# Fitting a nanobody to a tetratricopeptide repeat protein

A helical surface that mixes aromatic rings, methionines and charged groups poses a chemical problem: a binder must cover the greasy parts without cutting the polar ones off from water or a partner. Here the surface belongs to a tetratricopeptide repeat protein from Chloroflexota, and the binder is a nanobody. Every structure and every effect on binding described here comes from computation, not experiment.

Target sequence: MNNQQDMDAKIGQAWKAHYDGDDASAVEMFLQLVEEDPNNIDALWGLGLSYRDLDDLENAVQAFQRVKELVTRLLETEAGELGRYFMLNRMVDQQLQQIGDFLG

Starting nanobody: DVQLVESGGGLVQPGGSLRLSCAASESISGFFGMAWYRQGPGEQRELVAVIFARDNTDYADSVKGRFTISRDNAKNMVYLLMSNLRPEDTAVYYCNRLFGDPWGQGTQVTVSS

This is the structural model for those sequences.
């Protein structure tokens, strides 16, 4: 399941599970995607949101921290598409702040 | 693979309006977000608008109040309504998943007097 067509379909299926409220399945699907590509920001972001919906805040933080690490490097290395990573950087900071405030 | 085809660009005078369309070959309702990007001459591609699965939206500061992103999940369409256009809005506009690759051909918008 390693070609690009399979990856796009799997990402779509995982996000659909998340939006349908089946976050247990979404986590399983996003974890599979991260196993295939540990730097898949789309899957890591979905994983974090799905863990948060399950109230698994420790694993949600771990996923968001991976996103933060990756996006920080992309912003520092002058990677293209700075607009999307600038937005993601803001979004992940908001998630980490909100969870950090909650956990104390 | 999801195919995305942008259309609706053209030449318009400052202050004018255009509506861009993005036709997807597959369902777009399952994705985290769909977005419009633009790339001006000699510039990096920048995000201008995003619409999330629950229809909340966000915009680049440079287009807030002038651009509106929307979608029609039944038709697999994403739209960008651009109002009060300025020469600085001249660019090739692309539609994609928020974090997607690769890119389509885009649609050229040229704002000039």
């Amino acid at each position: 399941m390693n070609n690009q067509q399979d990856m796009d379909a799997k990402i779509g299926q995982a996000w659909k599970a998340h939006y349908d409220g089946d976050d247990a399945s979404a986590v399983e699907m996003f974890l599979q995607l991260v196993e295939e590509d540990p730097n898949n920001i789309d899957a890591l972001w979905g994983l974090g949101l799905s863990y948060r919906d399950l109230d698994d805040l420790e694993n949600a933080v771990q996923a968001f921290q991976r996103v933060k690490e990756l996006v920080t490097r992309l912003l520092e290395t002058e990677a293209g598409e700075l607009g999307r990573y600038f937005m993601l950087n803001r979004m992940v900071d908001q998630q980490l702040q909100q969870i950090g405030d909650f956990l104390g | 693979d999801v195919q995305l085809v942008e259309s609706g660009g053209g030449l318009v005078q400052p202050g004018g309006s255009l509506r861009l369309s993005c036709a997807a070959s597959e369902s777009i309702s399952g994705f985290f977000g769909m977005a419009w990007y633009r790339q001006g001459p000699g510039e990096q591609r920048e995000l201008v608008a995003v619409i999330f699965a629950r229809d909340n939206t966000d915009y680049a500061d440079s287009v807030k109040g002038r651009f509106t992103i929307s979608r029609d999940n039944a038709k697999n369409m994403v739209y960008l309504l651009m109002s009060n256009l300025r020469p600085e809005d001249t660019a090739v506009y692309y539609c994609n998943r928020l974090f997607g690759d690769p890119w389509g051909q885009g649609t050229q918008v040229t704002v000039s007097s």

Residues are numbered sequentially along each chain, not by an antibody scheme. Each design carries one mutation in the binding loops (CDR1 to CDR3) and is compared with the baseline, the best design so far.

## 1. What does Gly100 to Leu do?

It gives a predicted loss, so the starting nanobody remains the baseline. Neither version is placed reliably on the target, so contacts cannot explain the effect of this CDR3 mutation.

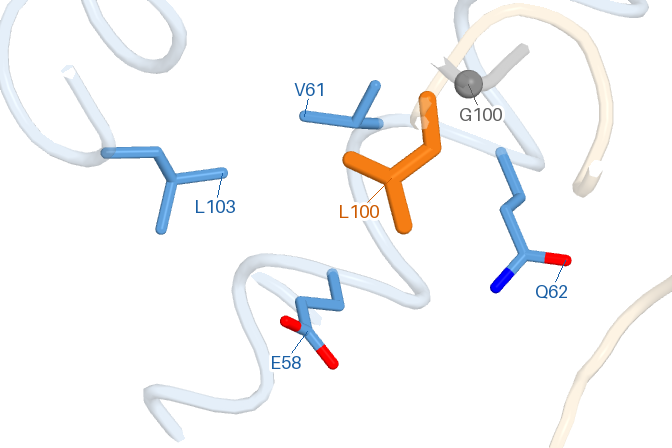
Gly100 to Leu, with the old binder overlaid on the new pose: old residue gray, new orange, and target Glu58, Val61, Gln62 and Leu103 blue. These views use one predicted model apiece and draw its polar contacts as dashes; the text follows the consensus of the predictions, so the two can differ.

## 2. How does Ala53 to Gly fare?

The modelled interaction gets much stronger, and this design becomes the baseline. The nanobody now adopts a well-defined pose, with the backbone of Gly53 in CDR2 hydrogen bonding to target Tyr19. Removing the methyl group may let the loop approach more closely, or take a shape that alanine disfavors.

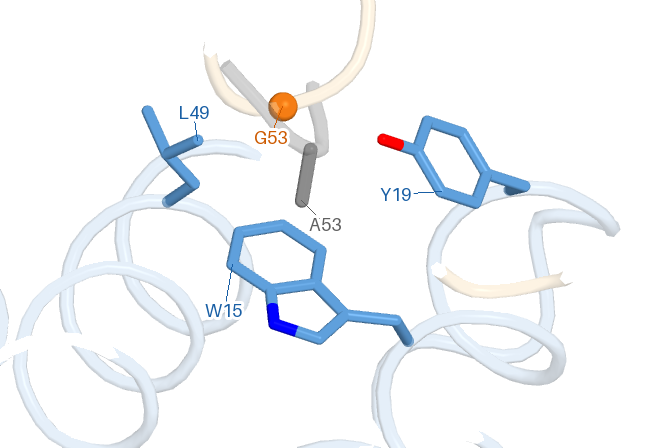
Ala53 to Gly near target Trp15, Tyr19 and Leu49, with the old binder overlaid on the new pose.

## 3. What follows from Gly30 to Ser?

This mutation is predicted to weaken binding and is dropped. Gly30 in CDR1 has no consistent contact, and serine only grazes target Gly12 and Lys16. Nearby, binder Ser29 gains contacts with target Lys16 and Tyr19, and binder Phe32 shifts from Asp8 to Trp15. Binder Phe52 and Phe99, however, lose target Trp15 and Ile41 respectively, so the cost may lie in the wider rearrangement.

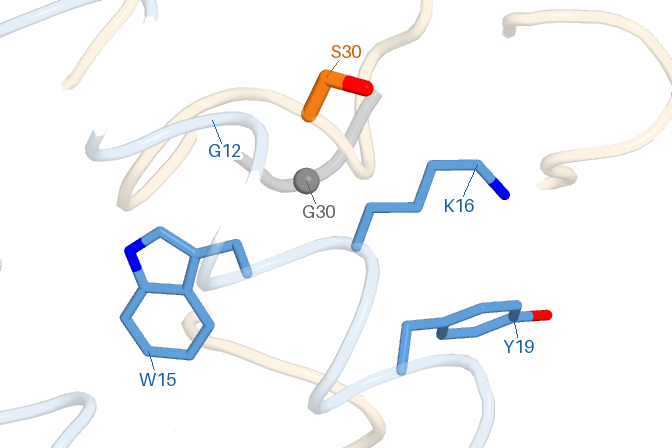
Gly30 to Ser beside target Gly12, Trp15, Lys16 and Tyr19.

## 4. What happens with Val50 to Arg?

The predicted loss is large, and valine stays. Val50 in CDR2 rests against target Met87 and Met91, whereas the arginine design has no dependable pose. A long, charged side chain probably cannot be accommodated where a compact hydrophobic one meets these methionines.

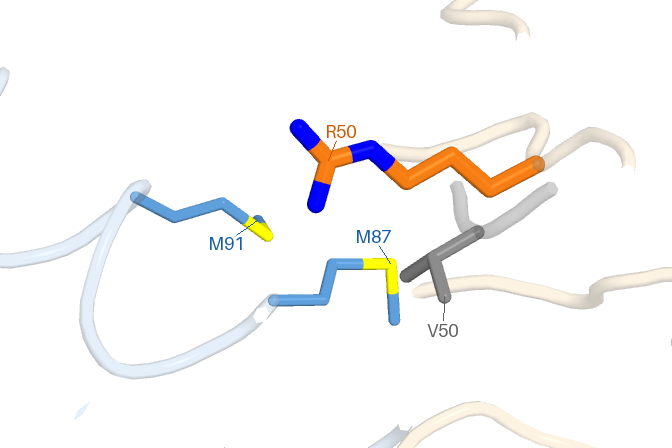
Val50 to Arg with target Met87 and Met91.

## 5. How does Gly100 to Glu compare?

It is computed to be strongly unfavorable and is discarded. Gly100 has no lasting target contact, yet glutamate leaves the whole pose uncertain. Since leucine also loses here, CDR3 may need glycine's small size or backbone freedom.

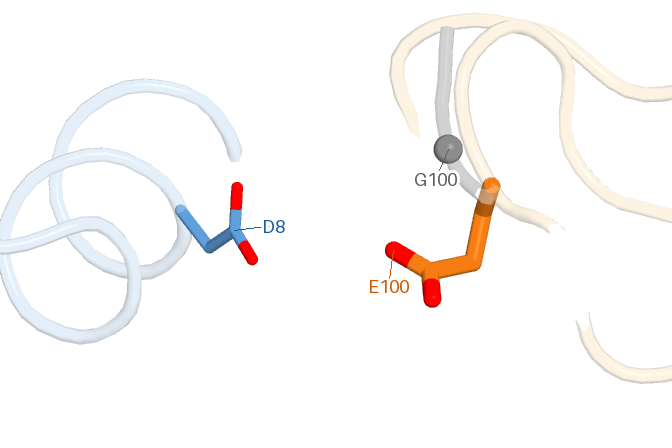
Gly100 to Glu with target Asp8.

## 6. What is the effect of Phe99 to Met?

The modelled interaction gets weaker, so the baseline is unchanged. Phe99 in CDR3 lies against target Ile41, Asp42 and Leu88, while methionine only brushes Arg84, Tyr85 and Leu88. Binder Phe32 and Phe52 also change partners. In this pose, the flexible chain seems a poor substitute for the ring's packing.

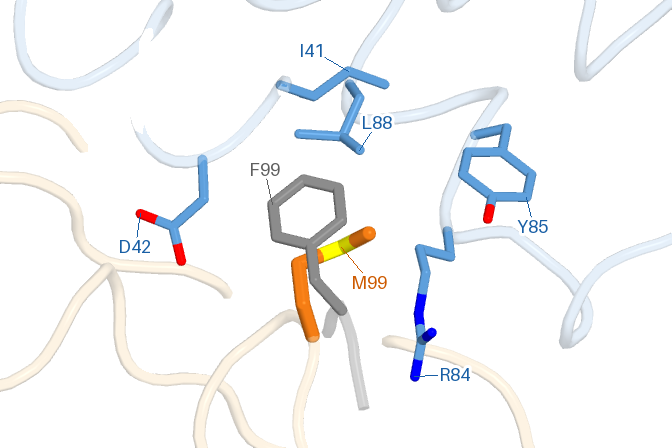
Phe99 to Met among target Ile41, Asp42, Arg84, Tyr85 and Leu88.

## 7. What does Phe52 to Ile do?

It brings a predicted gain and is carried forward. Phe52 in CDR2 contacts target Trp15, Trp45 and Leu88; isoleucine keeps Trp45 and picks up Met91. Binder Phe32 moves from target Asp8 and Ile11 onto Trp15, Asp42 and Trp45, while binder Arg97 loses its salt bridge to Asp8. The smaller, branched side chain may let the two loops share the tryptophans more comfortably.

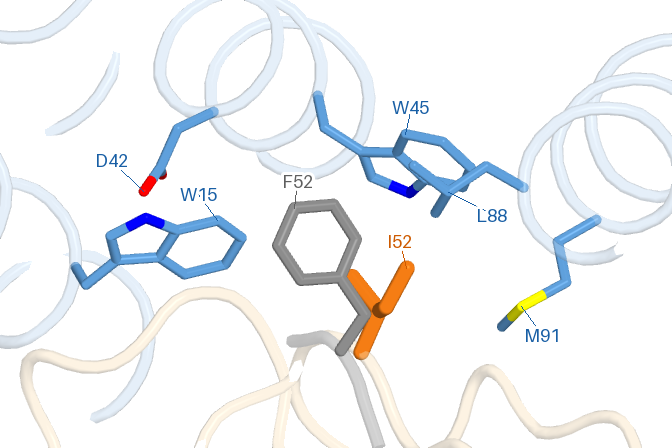
Phe52 to Ile among target Trp15, Asp42, Trp45, Leu88 and Met91.

## 8. How does Phe32 to Met fare?

This mutation is predicted to strengthen binding and joins the baseline. Met32 in CDR1 keeps the ring's contacts with target Trp15, Asp42 and Trp45 and adds a backbone hydrogen bond to Tyr19. Binder Arg54 also settles against Tyr19, although binder Asn56 loses a hydrogen bond to Trp45. Methionine's flexibility plausibly preserves the packing while letting the backbone sit better.

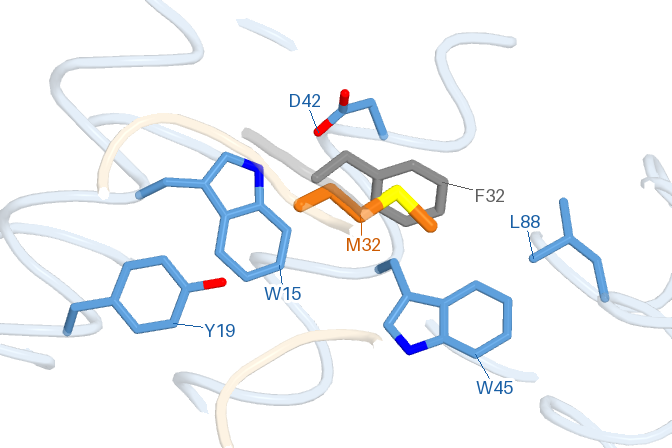
Phe32 to Met among target Trp15, Tyr19, Asp42, Trp45 and Leu88.

## 9. What follows from Asp58 to Phe?

A predicted loss follows, and aspartate is retained. Asp58 in CDR2 touches target Met87 and Met91 and forms a salt bridge with Arg90. Phenylalanine contacts all of these and Gln94, but cannot pair with the charge, and the backbone of binder Tyr59 loses its hydrogen bond to Arg90. Extra hydrophobic surface apparently does not repay those polar links.

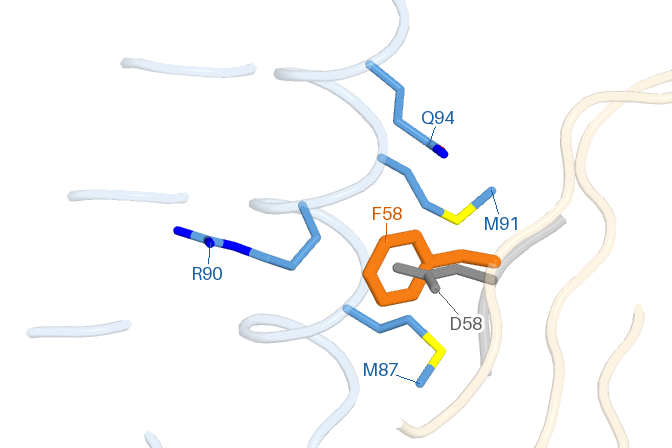
Asp58 to Phe beside target Met87, Arg90, Met91 and Gln94.

## 10. What happens with Met32 to Arg?

The mutation is computed to be unfavorable, so methionine stays. Arginine still touches target Trp15 and forms a salt bridge with Asp42, but gives up the packing against Asp42 and Trp45 and the backbone bond to Tyr19. A charge pair must pay for shedding water, and this one seems worth less than the fit it replaces.

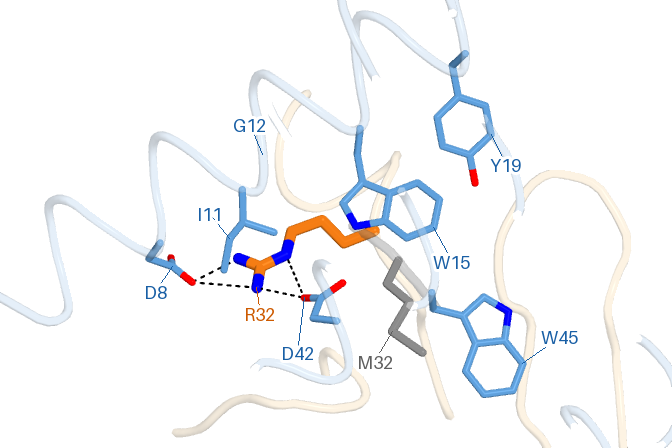
Met32 to Arg with target residues including Trp15, Tyr19, Asp42 and Trp45.

## 11. How does Ser29 to Ala compare?

Predicted binding is essentially unchanged, and the baseline keeps serine. Either residue at this CDR1 position bonds through its backbone to the backbone of target Lys16, which suggests the hydroxyl is dispensable. Binder Trp103 loses contact with target Leu82 at no evident cost.

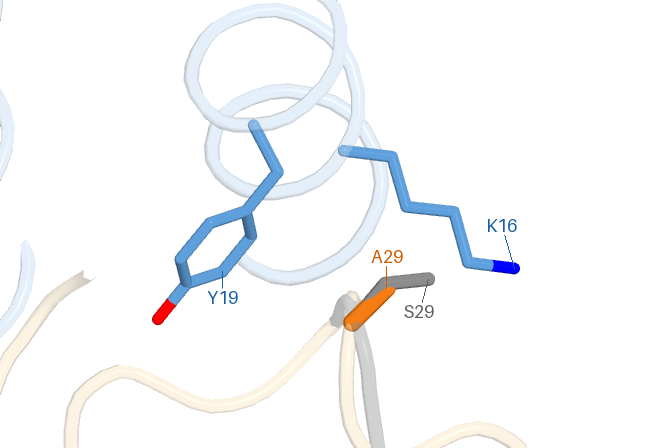
Ser29 to Ala beside target Lys16 and Tyr19.

## 12. What is the effect of Arg54 to Thr?

The modelled interaction stays about level, and arginine remains. Arg54 in CDR2 lies against target Tyr19, hydrogen bonds to the His18 backbone and forms a salt bridge with Asp53. Threonine keeps only the Tyr19 contact. Arginine's polar links may do little more than offset the cost of ordering and dehydrating its long side chain.

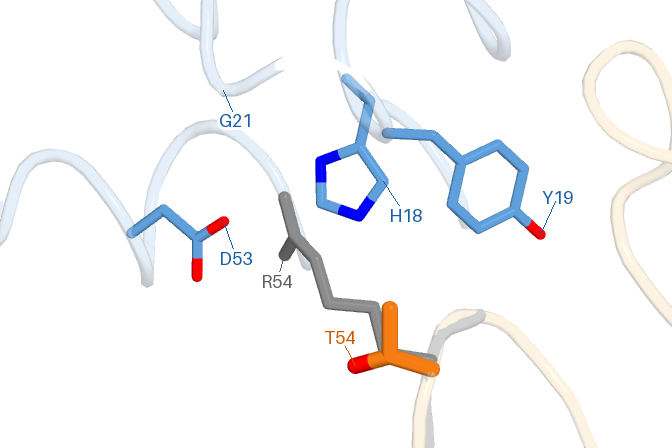
Arg54 to Thr near target His18, Tyr19, Gly21 and Asp53.

## 13. What does Asn56 to Tyr do?

There is no clear predicted gain or loss, so it is not adopted. Asn56 in CDR2 hydrogen bonds to target Gln95. Tyrosine instead bonds to target Arg52 and leans on Leu49, Arg52 and Gln95. The broader contact appears to be an even trade.

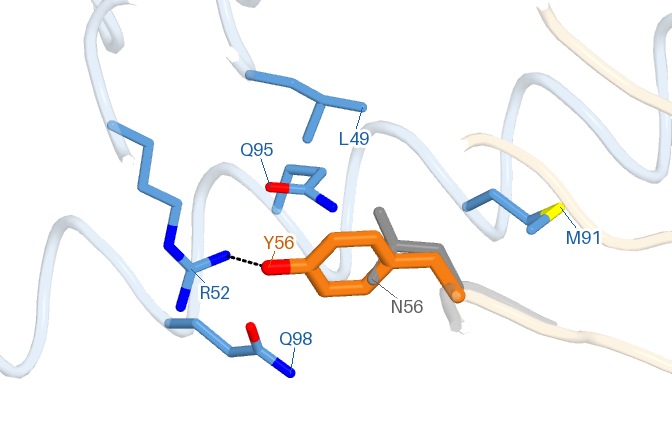
Asn56 to Tyr among target Leu49, Arg52, Met91, Gln95 and Gln98.

## 14. How does Gly33 to Ser fare?

It is computed to be favorable and enters the baseline. Neither residue at this CDR1 position makes persistent contact with the target. Elsewhere, binder Leu98 gains target Arg84 and binder Trp103 loses target Leu82. Serine may shape the loops from within, but the contacts do not establish a cause.

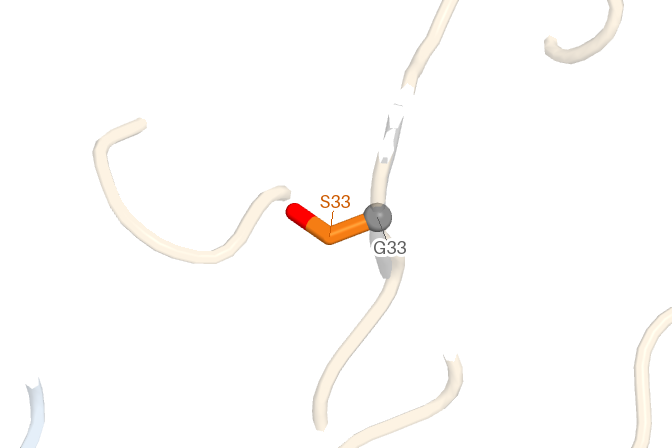
Gly33 to Ser, with no target residue close enough to draw.

## 15. What follows from Phe99 to Thr?

Predicted binding hardly moves, and phenylalanine is kept. In this baseline its ring meets target Arg84, Tyr85 and Leu88; threonine replaces that packing with a backbone hydrogen bond to Arg84. Binder Trp103 regains target Leu82, while binder Leu47 loses its links to Leu82 and Arg84. The ring therefore looks replaceable when other contacts compensate, although methionine loses on an earlier baseline.

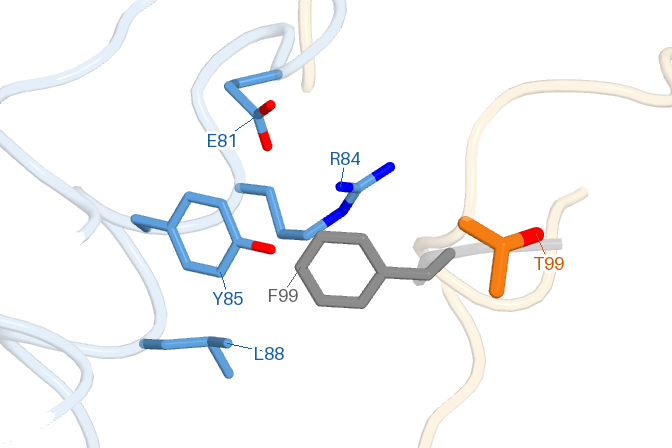
Phe99 to Thr near target Glu81, Arg84, Tyr85 and Leu88.

## 16. What happens with Thr57 to Val?

The computed effect is roughly neutral, and threonine stays. Both of these similarly shaped residues only skim target Met91 and Gln94 from CDR2, so exchanging a hydroxyl for a methyl probably changes little at the interface.

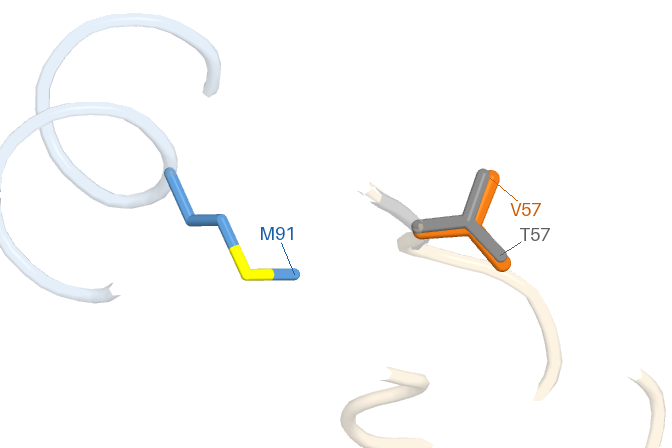
Thr57 to Val beside target Met91.

## 17. How does Gly30 to Asn compare?

The modelled interaction is about as strong as before, so glycine remains. Gly30 now lightly touches target Ile11, Gly12 and Trp15, while asparagine sits against Gly12. Serine's earlier loss, on a different baseline, thus does not mean that only glycine fits.

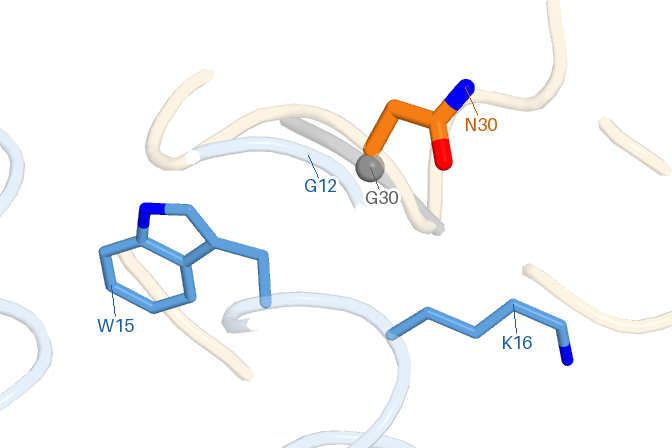
Gly30 to Asn near target Gly12, Trp15 and Lys16.

## The resulting nanobody

Design 14 is the best overall, with a large predicted gain over the start. It combines Ala53 to Gly, Phe52 to Ile, Phe32 to Met and Gly33 to Ser.

Final sequence: DVQLVESGGGLVQPGGSLRLSCAASESISGFMSMAWYRQGPGEQRELVAVIIGRDNTDYADSVKGRFTISRDNAKNMVYLLMSNLRPEDTAVYYCNRLFGDPWGQGTQVTVSS

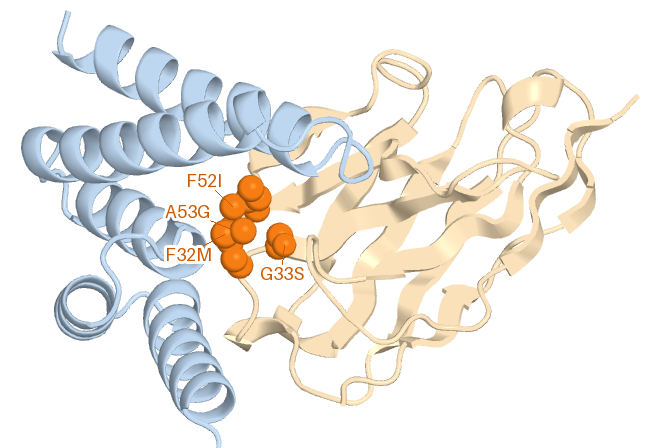
The final complex, with the target pale blue, the binder pale orange and side chains that differ from the start as orange spheres.

## What this target wants from a binder

The predictions favor moderately sized hydrophobic side chains at the center: binder Met32 against target Trp15 and Trp45, Ile52 against Trp45 and Met91, and Val50 against Met87 and Met91. Alongside, binder Leu98 and Phe99 cover target Arg84 and Leu88, while framework Tyr37 and Leu47 meet target Leu82.

They also favor a close backbone approach to target Tyr19, with glycine at binder position 53, and acidic partners for target Arg90, supplied by binder Asp58 and Asp61. Serine is preferred at binder position 33 and glycine at 100, probably for loop shape. Positions 29, 54, 56 and 57 tolerate the alternatives tried, while results at 30 and 99 are mixed.

The predictions argue against arginine at binder positions 32 and 50, leucine or glutamate at 100, and trading the salt bridge at 58 for an aromatic ring.